A minibinder against a tRNA methyltransferase, mutation by mutation

The starting design was a 68-residue minibinder that rested its second and third helices against a largely loop-built surface of tRNA (pseudouridine(54)-N(1))-methyltransferase from Methanosarcinales. All structures and effects on binding described here were computed, and none was measured in a laboratory.

Target sequence: MRDIVIIGHKAKTSGDFSLNDLPGSAGRMDILCRCVSSALFLSFGMRRDVNVHLLLLGEPEPGKIIRFEGLHLRYLNPDERSSGSLIQKALQKTVTEKDIRSTPGVWVRNGDLNTLLASFEGRTLFYLREDGEDIRGLDREIRDPVFILGDHMGVTEEEEKQLLEAGAKIISVGPISLHSNHCITLLHNELDRAEAERGEIPGGEKLRAGE

Starting design: QFHFDFKNKTQEEAKQEVKDVMDELRNSSGREARYVRWKLQYAMTAFHLQFGDAIKELDKLYDELISQ

Co-folded model of the target and the binder:
């Protein structure tokens, strides 16, 4: 199981936005949508052992969490309009502190970074920063990792404090600053290589019955 | 690459296009079935994008098809 968290500092917390202008109308939701696509898609399939958590901190009500469960997802393709539509639909729910199902594999609730970190108790936590330890130098026997990424604004000083207090390790995917969705691809590639070395099925693709 | 755009189609026309892909899947096996299953994912996604909760009939048919 791989869990990926993307912090969207300006990402809108209501469904009142245009799918035709995610950057402008939704507080750079386009970044989060690209991350969903990079986290979940293969050439002819979806990574069924991946969950994506979008932390939405924009207006009007900062602090919503949308979870995409690779195991159960439907109605999703790699297009930003597809993931943007699922986000929009989830934000139209009456959101509480409890998980509310929006569409198959998509859940929404109120919460903040500490809410997410509490849900990952016992997991190995990483957060991405350019000057972190290179992911290729990490223990290749790591299982069930959690990766936390910022948006175009990075991770704030307060968020970093919360991450470090939760025991998160600082990692880098390489020497050059990359878009968050490309960092996710590199994370997956290193994990896939480690799984292949152990004789496991790379990419974590698990077929449901009849697949 | 799969392209499904239902913007200028009626709900029934689009529903029939999705059902045609389901029929294609029923007639497929092995590696081809994986390819057609992925094609169905795109068709279902395009339908949901255009028609929202009207997808529920197709969703039931999808469950029956995939569980076999």
């Amino acid at each position: 199981m791989r869990d990926i968290v993307i912090i969207g500092h300006k990402a809108k917390t209501s469904g009142d936005f245009s799918l035709n202008d995610l950057p402008g109308s939704a507080g750079r939701m386009d970044i989060l949508c690209r991350c969903v696509s990079s986290a979940l898609f293969l050439s002819f399939g979806m990574r069924r052992d991946v969950n994506v958590h979008l932390l939405l901190l924009g207006e009007p009500e900062p602090g919503k969490i949308i979870r995409f469960e690779g195991l159960h997802l439907r109605y999703l393709n790699p297009d930003e309009r597809s993931s943007g539509s699922l986000i929009q639909k989830a934000l139209q729910k009456t959101v509480t502190e409890k998980d509310i199902r929006s569409t198959p594999g998509v859940w929404v609730r109120n919460g903040d970074l500490n809410t997410l970190l509490a849900s990952f108790e016992g997991r190995t936590l990483f957060y991405l920063r350019e000057d972190g330890e290179d992911i290729r130098g990490l223990d290749r026997e790591i299982r069930d990792p959690v990766f936390i990424l910022g948006d175009h604004m990075g991770v704030t000083e307060e968020e970093e404090k919360q991450l470090l207090e939760a025991g998160a390790k600082i990692i880098s995917v390489g020497p050059i600053s990359l878009h968050s969705n490309h960092c996710i691809t590199l994370l997956h590639n290193e994990l896939d290589r480690a799984e292949a070395e152990r004789g496991e099925i790379p990419g974590g693709e698990k077929l449901r019955a009849g697949e | 690459q799969f392209h499904f755009d239902f913007k200028n189609k009626t709900q029934e026309e689009a529903k029939q296009e999705v059902k045609d892909v389901m029929d294609e899947l029923r007639n497929s096996s092995g590696r081809e079935a994986r390819y057609v299953r992925w094609k169905l994912q795109y068709a279902m996604t395009a339908f949901h994008l255009q028609f929202g909760d009207a997808i529920k009939e197709l969703d039931k048919l999808y469950d029956e098809l995939i569980s076999q």

Along binder helix 2, Trp38 lay against the target's Phe41 and Phe44, while Gln41 and Thr45 hydrogen-bonded to the backbone of target Leu76. Helix 3 faced target Arg74 and Tyr75, and Asp53, in the binder's connecting loop, paired with target Lys89. Each variant was made from, and compared with, the best design so far, called the parent.

The first mutation, p.Asp63Tyr, replaced a helix 3 aspartate that formed a salt bridge with target Arg74. With it, the binder was predicted to grip the target worse, and it was dropped. No reliable bound arrangement emerged, but a neutral ring probably could not replace the charge pairing.

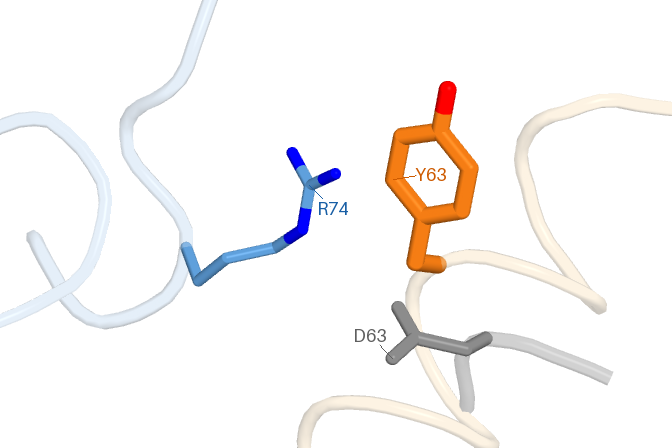
The p.Asp63Tyr site beside target Arg74, with the old side chain gray, the new one orange and target residues blue. Each close-up shows one of several predicted models, with close polar atoms joined by dashes; only those that persist from model to model count as bonds in the text.

In helix 2, p.His48Val changed a histidine lying against target Tyr75 and Lys89. Once valine was in place, the binder was expected to bind more loosely, so the parent stayed. Its placement was uncertain, though a short, branched side chain may have failed to reach those neighbours.

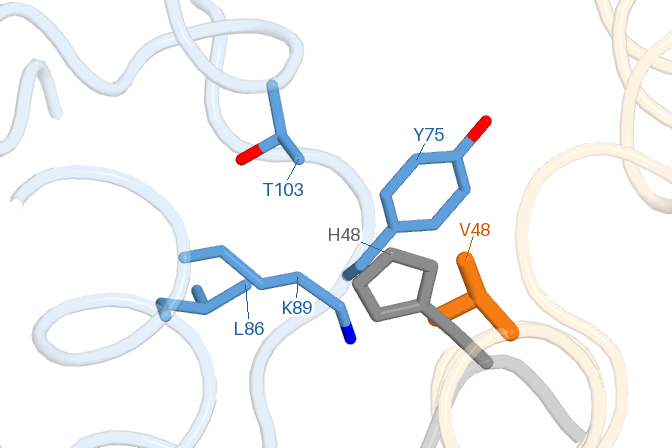
The p.His48Val site with target Tyr75, Leu86, Lys89 and Thr103.

The mutation p.His48Tyr exchanged the same histidine, beside target Tyr75 and Lys89, for a larger ring. Predicted affinity improved, and this variant became the parent. Tyr48 met target Tyr75 and Thr103, and binder Leu49 gained contact with target Ser82. The longer aromatic side chain plausibly filled this space better than histidine or valine.

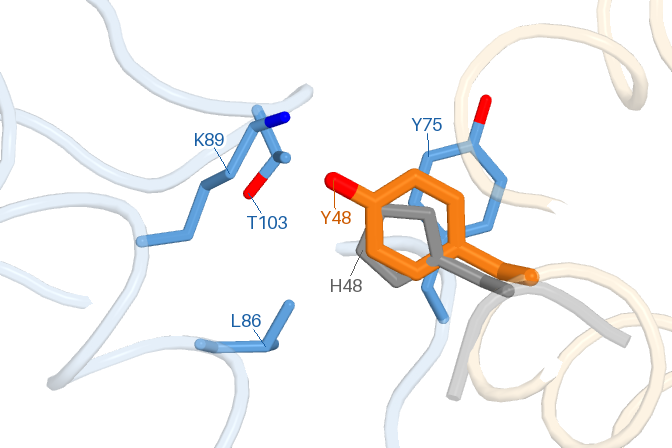
The p.His48Tyr site with target Tyr75, Leu86, Lys89 and Thr103.

Next, p.Trp38Met came with p.Ile55Leu. Binder Trp38 had touched target Phe41, Phe44, Gly45 and Met46 and hydrogen-bonded to the Ser43 backbone, while Ile55 in helix 3 leaned on target Tyr75. The variant was predicted to bind far more avidly than the parent, and both mutations were carried forward. Met38 nestled among target Phe41, Phe44, Gly45 and Pro78, and Leu55 stayed on target Tyr75. Binder Met44 also reached that tyrosine, and Tyr48 gained hydrogen bonds to the side chain and backbone of target Ser85, although Leu49 left target Ser82. Flexible methionine may have let helix 2 settle more snugly, but neither mutation was tested alone.

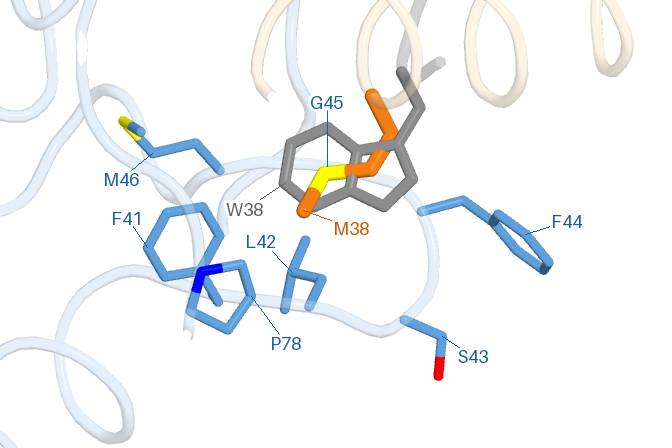
The p.Trp38Met site with the target's Phe41 to Met46 stretch and Pro78.

The pair p.Gln41Arg and p.Leu65Ala altered a glutamine hydrogen-bonded to the backbone of target Arg74 and Leu76, and a helix 3 leucine without lasting target contact. The modelled interface bound far worse, and the pair was discarded. No dependable complex emerged. Arginine may have fitted poorly where the amide had bonded, or alanine may have weakened the binder's own packing.

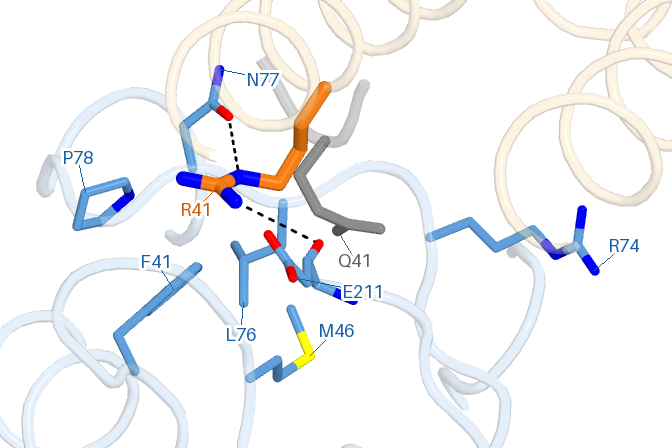
The p.Gln41Arg site with target residues including Arg74, Leu76 and Asn77.

Early in helix 2, p.Ala33His and p.Arg34Val changed residues that only grazed target Leu207 and Phe44, respectively. With both, the predicted grip was about the same, and the parent was kept. His33 lay against target Arg208 and hydrogen-bonded to it, while Val34 touched target Phe44 and Leu207. The added contacts brought no evident benefit.

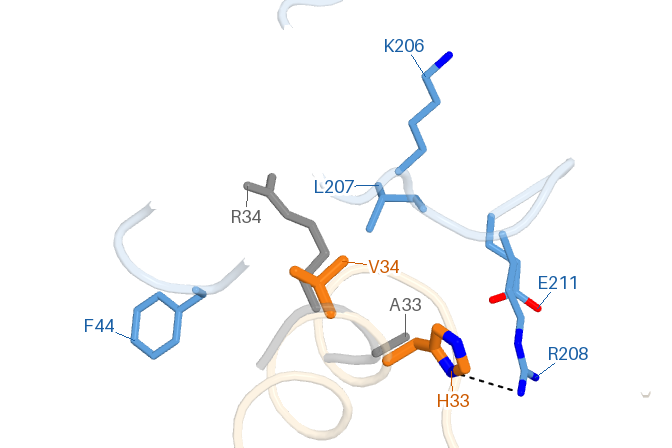
The p.Ala33His and p.Arg34Val sites with target residues including Phe44, Leu207 and Arg208.

Another variant combined p.Tyr48Phe and p.Ile66Gln. Binder Tyr48 had sat among target Tyr75, Ser85, Leu86, Lys89 and Thr103, hydrogen-bonding to the serine, and Ile66 in helix 3 had rested on target Arg208. So changed, the binder was expected to bind more loosely, and neither mutation was kept. Phe48 retained the neighbours without the hydrogen bonds, Gln66 merely brushed target Glu211, and binder Thr45 lost target Tyr75. The missing hydroxyl was a plausible cause, though losing Ile66 could also have mattered.

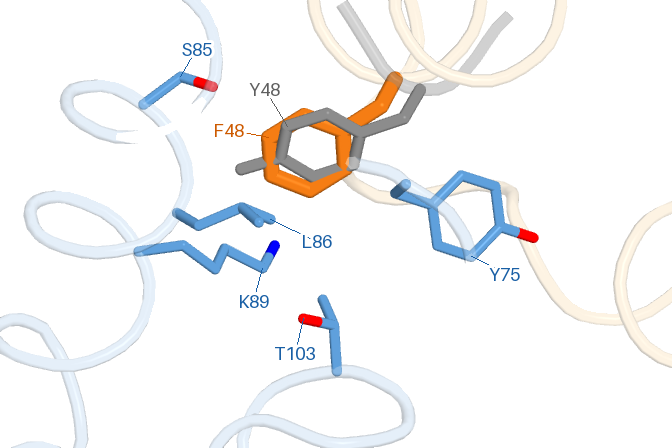
The p.Tyr48Phe site with target Tyr75, Ser85, Leu86, Lys89 and Thr103.

The mutation p.Met44Ser shortened a helix 2 side chain that lay across target Arg74 and Tyr75. Predicted affinity fell sharply, so methionine stayed. Ser44 still touched target Tyr75 and hydrogen-bonded to the Arg74 backbone. Binder Leu58 reached that tyrosine too, but Gly52 lost its hydrogen bond to target Lys89. A small polar group apparently could not make up for the lost nonpolar bulk.

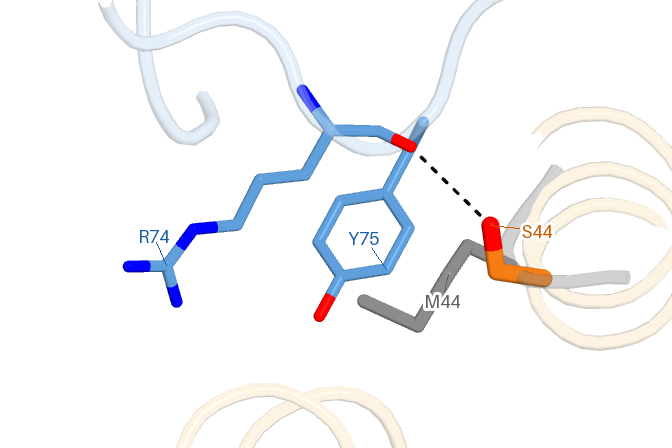
The p.Met44Ser site with target Arg74 and Tyr75.

That methionine over target Arg74 and Tyr75 changed again in p.Met44Leu, alongside p.Arg31Glu at a helix 2 position with no persistent target contact. This variant was predicted to bind about as well as the parent, which remained in place. Leu44 touched target Tyr75, binder Thr45 lost its contact there, and Glu31 found no partner. Leucine probably supplied the hydrophobic bulk that serine lacked.

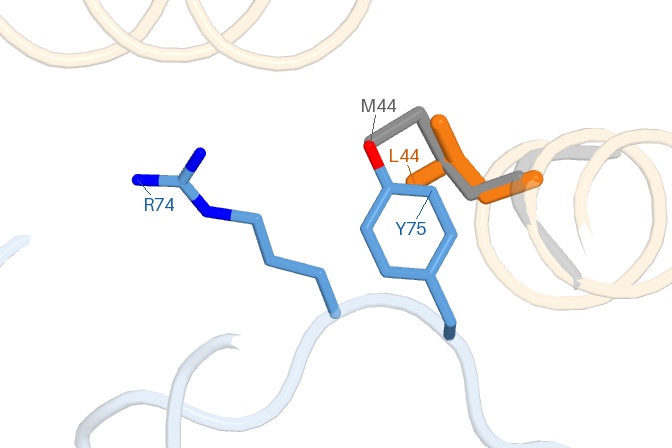
The p.Met44Leu site with target Arg74 and Tyr75.

Then came p.Tyr35Val with p.Asp59Leu. Tyr35 in helix 2 had rested on target Phe44. Asp59 in helix 3 had held target Arg74 through a salt bridge and a hydrogen bond from its own backbone, while touching and hydrogen-bonding to target Tyr75. The computed interface bound far worse, and both were rejected. The binder could not be placed reliably. Losing the carboxylate was a likely cause, inseparable here from losing the aromatic ring.

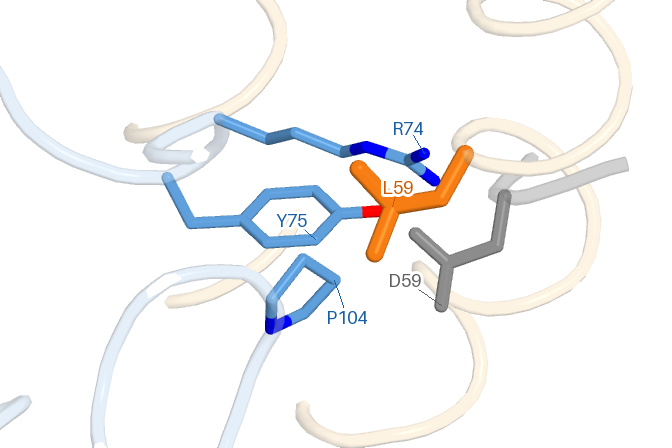
The p.Asp59Leu site with target Arg74, Tyr75 and Pro104, the variant superimposed on the parent's pose.

The pair p.Arg34Lys and p.Asp59Ile changed the arginine that skimmed target Phe44 and the same aspartate bridging target Arg74 and Tyr75. With these, the binder was predicted to grip far worse, and the parent stood. Again no trustworthy arrangement emerged. Since lysine preserved the charge at a lightly engaged position, suspicion fell mainly on nonpolar Ile59.

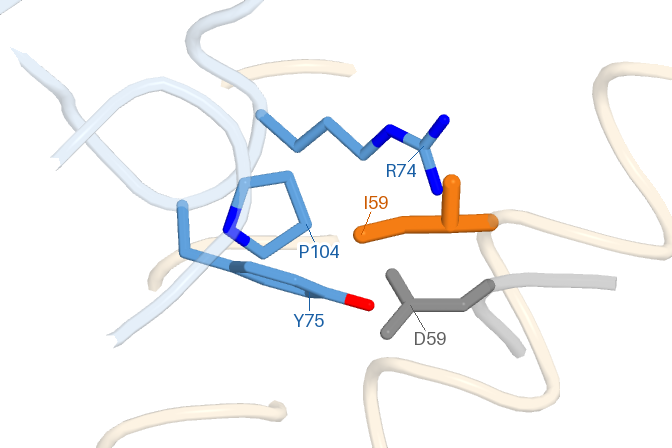
The p.Asp59Ile site with target Arg74, Tyr75 and Pro104, the variant superimposed on the parent's pose.

In the loop after helix 2, p.Gly52Ala added a methyl group to a residue whose backbone hydrogen-bonded to target Lys89. The binder was expected to bind as before, and glycine was retained. Ala52 only brushed that lysine, suggesting that the hydrogen bond was dispensable.

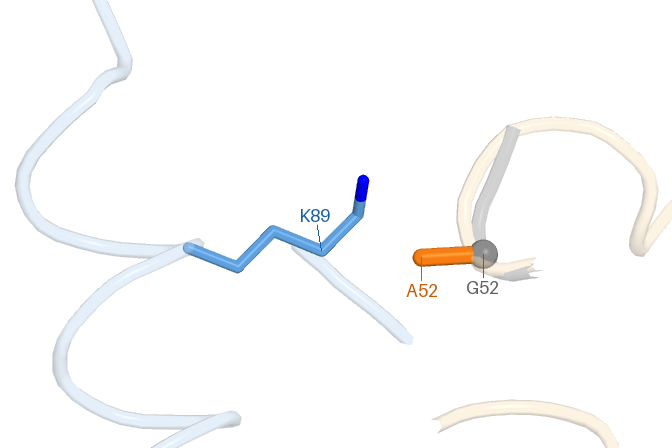
The p.Gly52Ala site with target Lys89.

The mutations p.Lys15Arg, in helix 1, and p.Ser29Lys, in the following loop, changed residues with no sustained target contact. Predicted affinity improved, and this variant became the parent. Neither new side chain engaged the target steadily, so the contacts did not explain the gain or show which mutation mattered.

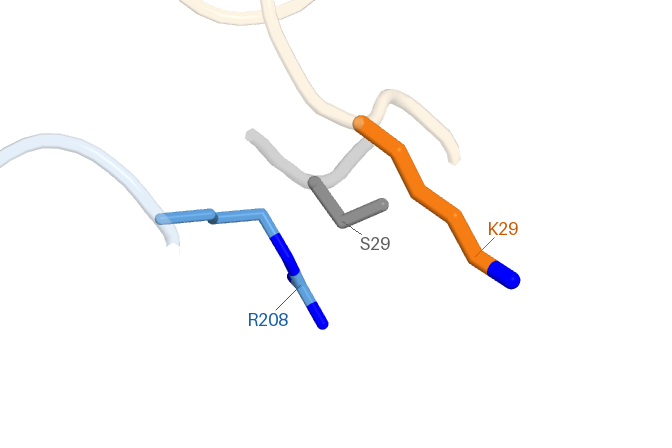
The p.Ser29Lys site with target Arg208.

Next, p.Leu49Phe enlarged a helix 2 residue that lightly touched target Arg81 and Ser85, while p.Asp63Gln neutralized a salt-bridge partner of target Arg74. The variant was predicted to bind far less avidly than the parent and was set aside. Its position on the target was unresolved. The lost charge probably hurt, as with tyrosine at 63, and phenylalanine may have added crowding.

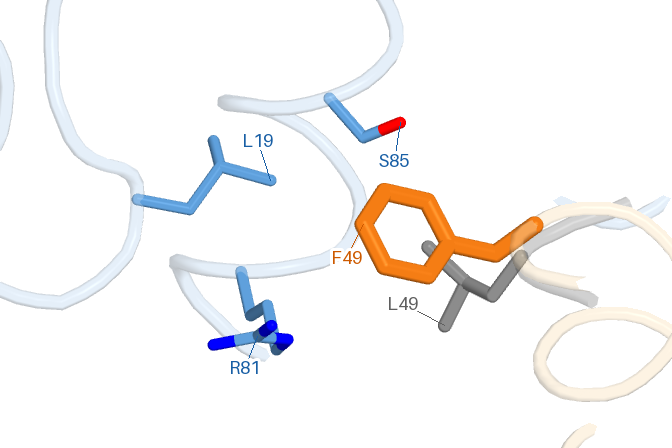
The p.Leu49Phe site with target Leu19, Arg81 and Ser85.

The same leucine, near target Arg81 and Ser85, changed in p.Leu49Met, together with p.Gly30Ser at a loop position lacking steady target contact. The modelled interface bound far worse, and neither was retained. Met49 rested on target Ser85 and Ser30 remained unengaged, so the contacts offered little explanation. The loop may have needed glycine's backbone freedom, or position 49 may have suited leucine's shape.

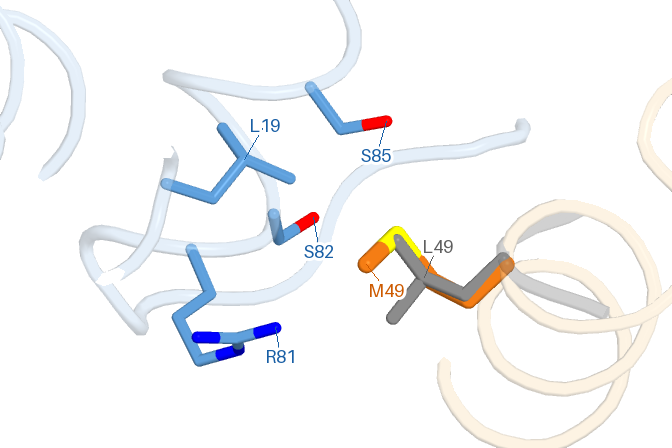
The p.Leu49Met site with target Leu19, Arg81, Ser82 and Ser85.

The pair p.Gly30Glu and p.Asp59Thr replaced that unengaged glycine and the aspartate holding target Arg74 and Tyr75. With them, the predicted grip was far worse, and the parent was kept. The binder shifted, with Thr59 touching and hydrogen-bonding to target His72 and Glu30 finding no partner. Binder Tyr35 lost target Phe44, and Met38 lost target Phe41 and Pro78. Removing the carboxylate may have released an anchor, though the loop mutation could have contributed.

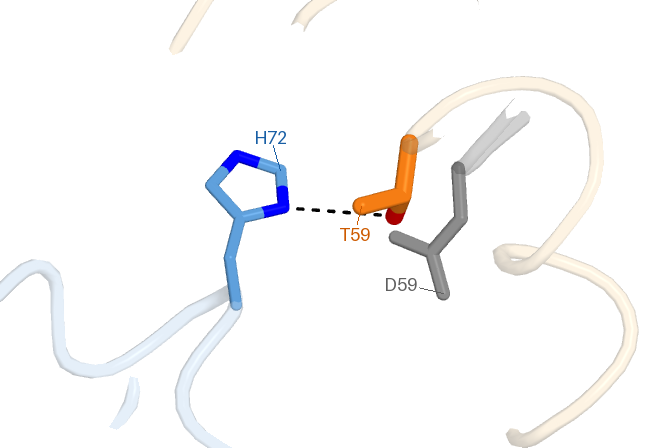
The p.Asp59Thr site with target His72, the parent superimposed on the variant's pose.

The best design overall carried p.Lys15Arg, p.Ser29Lys, p.Trp38Met, p.His48Tyr and p.Ile55Leu. It was predicted to bind far better than the starting design, with a confidently modelled interface.

Final design: QFHFDFKNKTQEEARQEVKDVMDELRNSKGREARYVRMKLQYAMTAFYLQFGDALKELDKLYDELISQ

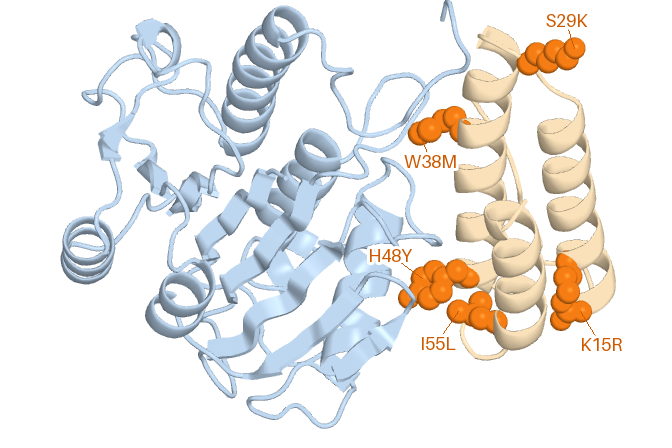
The final complex, with the target pale blue, the binder pale orange and side chains that differ from the start as orange spheres.

Taken together, the predictions favored a binder that surrounded target Arg74 and Tyr75 with both charge and nonpolar bulk: aspartates at binder positions 59 and 63, methionine or leucine at 44, and leucine at 55. Along helix 2, they favored tyrosine at 48, with a ring for packing and a hydroxyl for target Ser85, while Gln41 and Thr45 bonded to the target's backbone. Binder Tyr35, Met38 and Tyr42 covered the hydrophobic patch formed by target Phe41, Phe44 and Pro78, although the benefit of Met38 was never separated from that of Leu55.

The changes most directly disfavored were serine at binder position 44, valine at 48 and tyrosine at 63. Every variant that replaced the binder's Asp59, Gly30, Leu49 or Gln41 was also predicted to bind far worse, but each carried a second mutation, so those residues were prudent to preserve without being individually shown to be essential.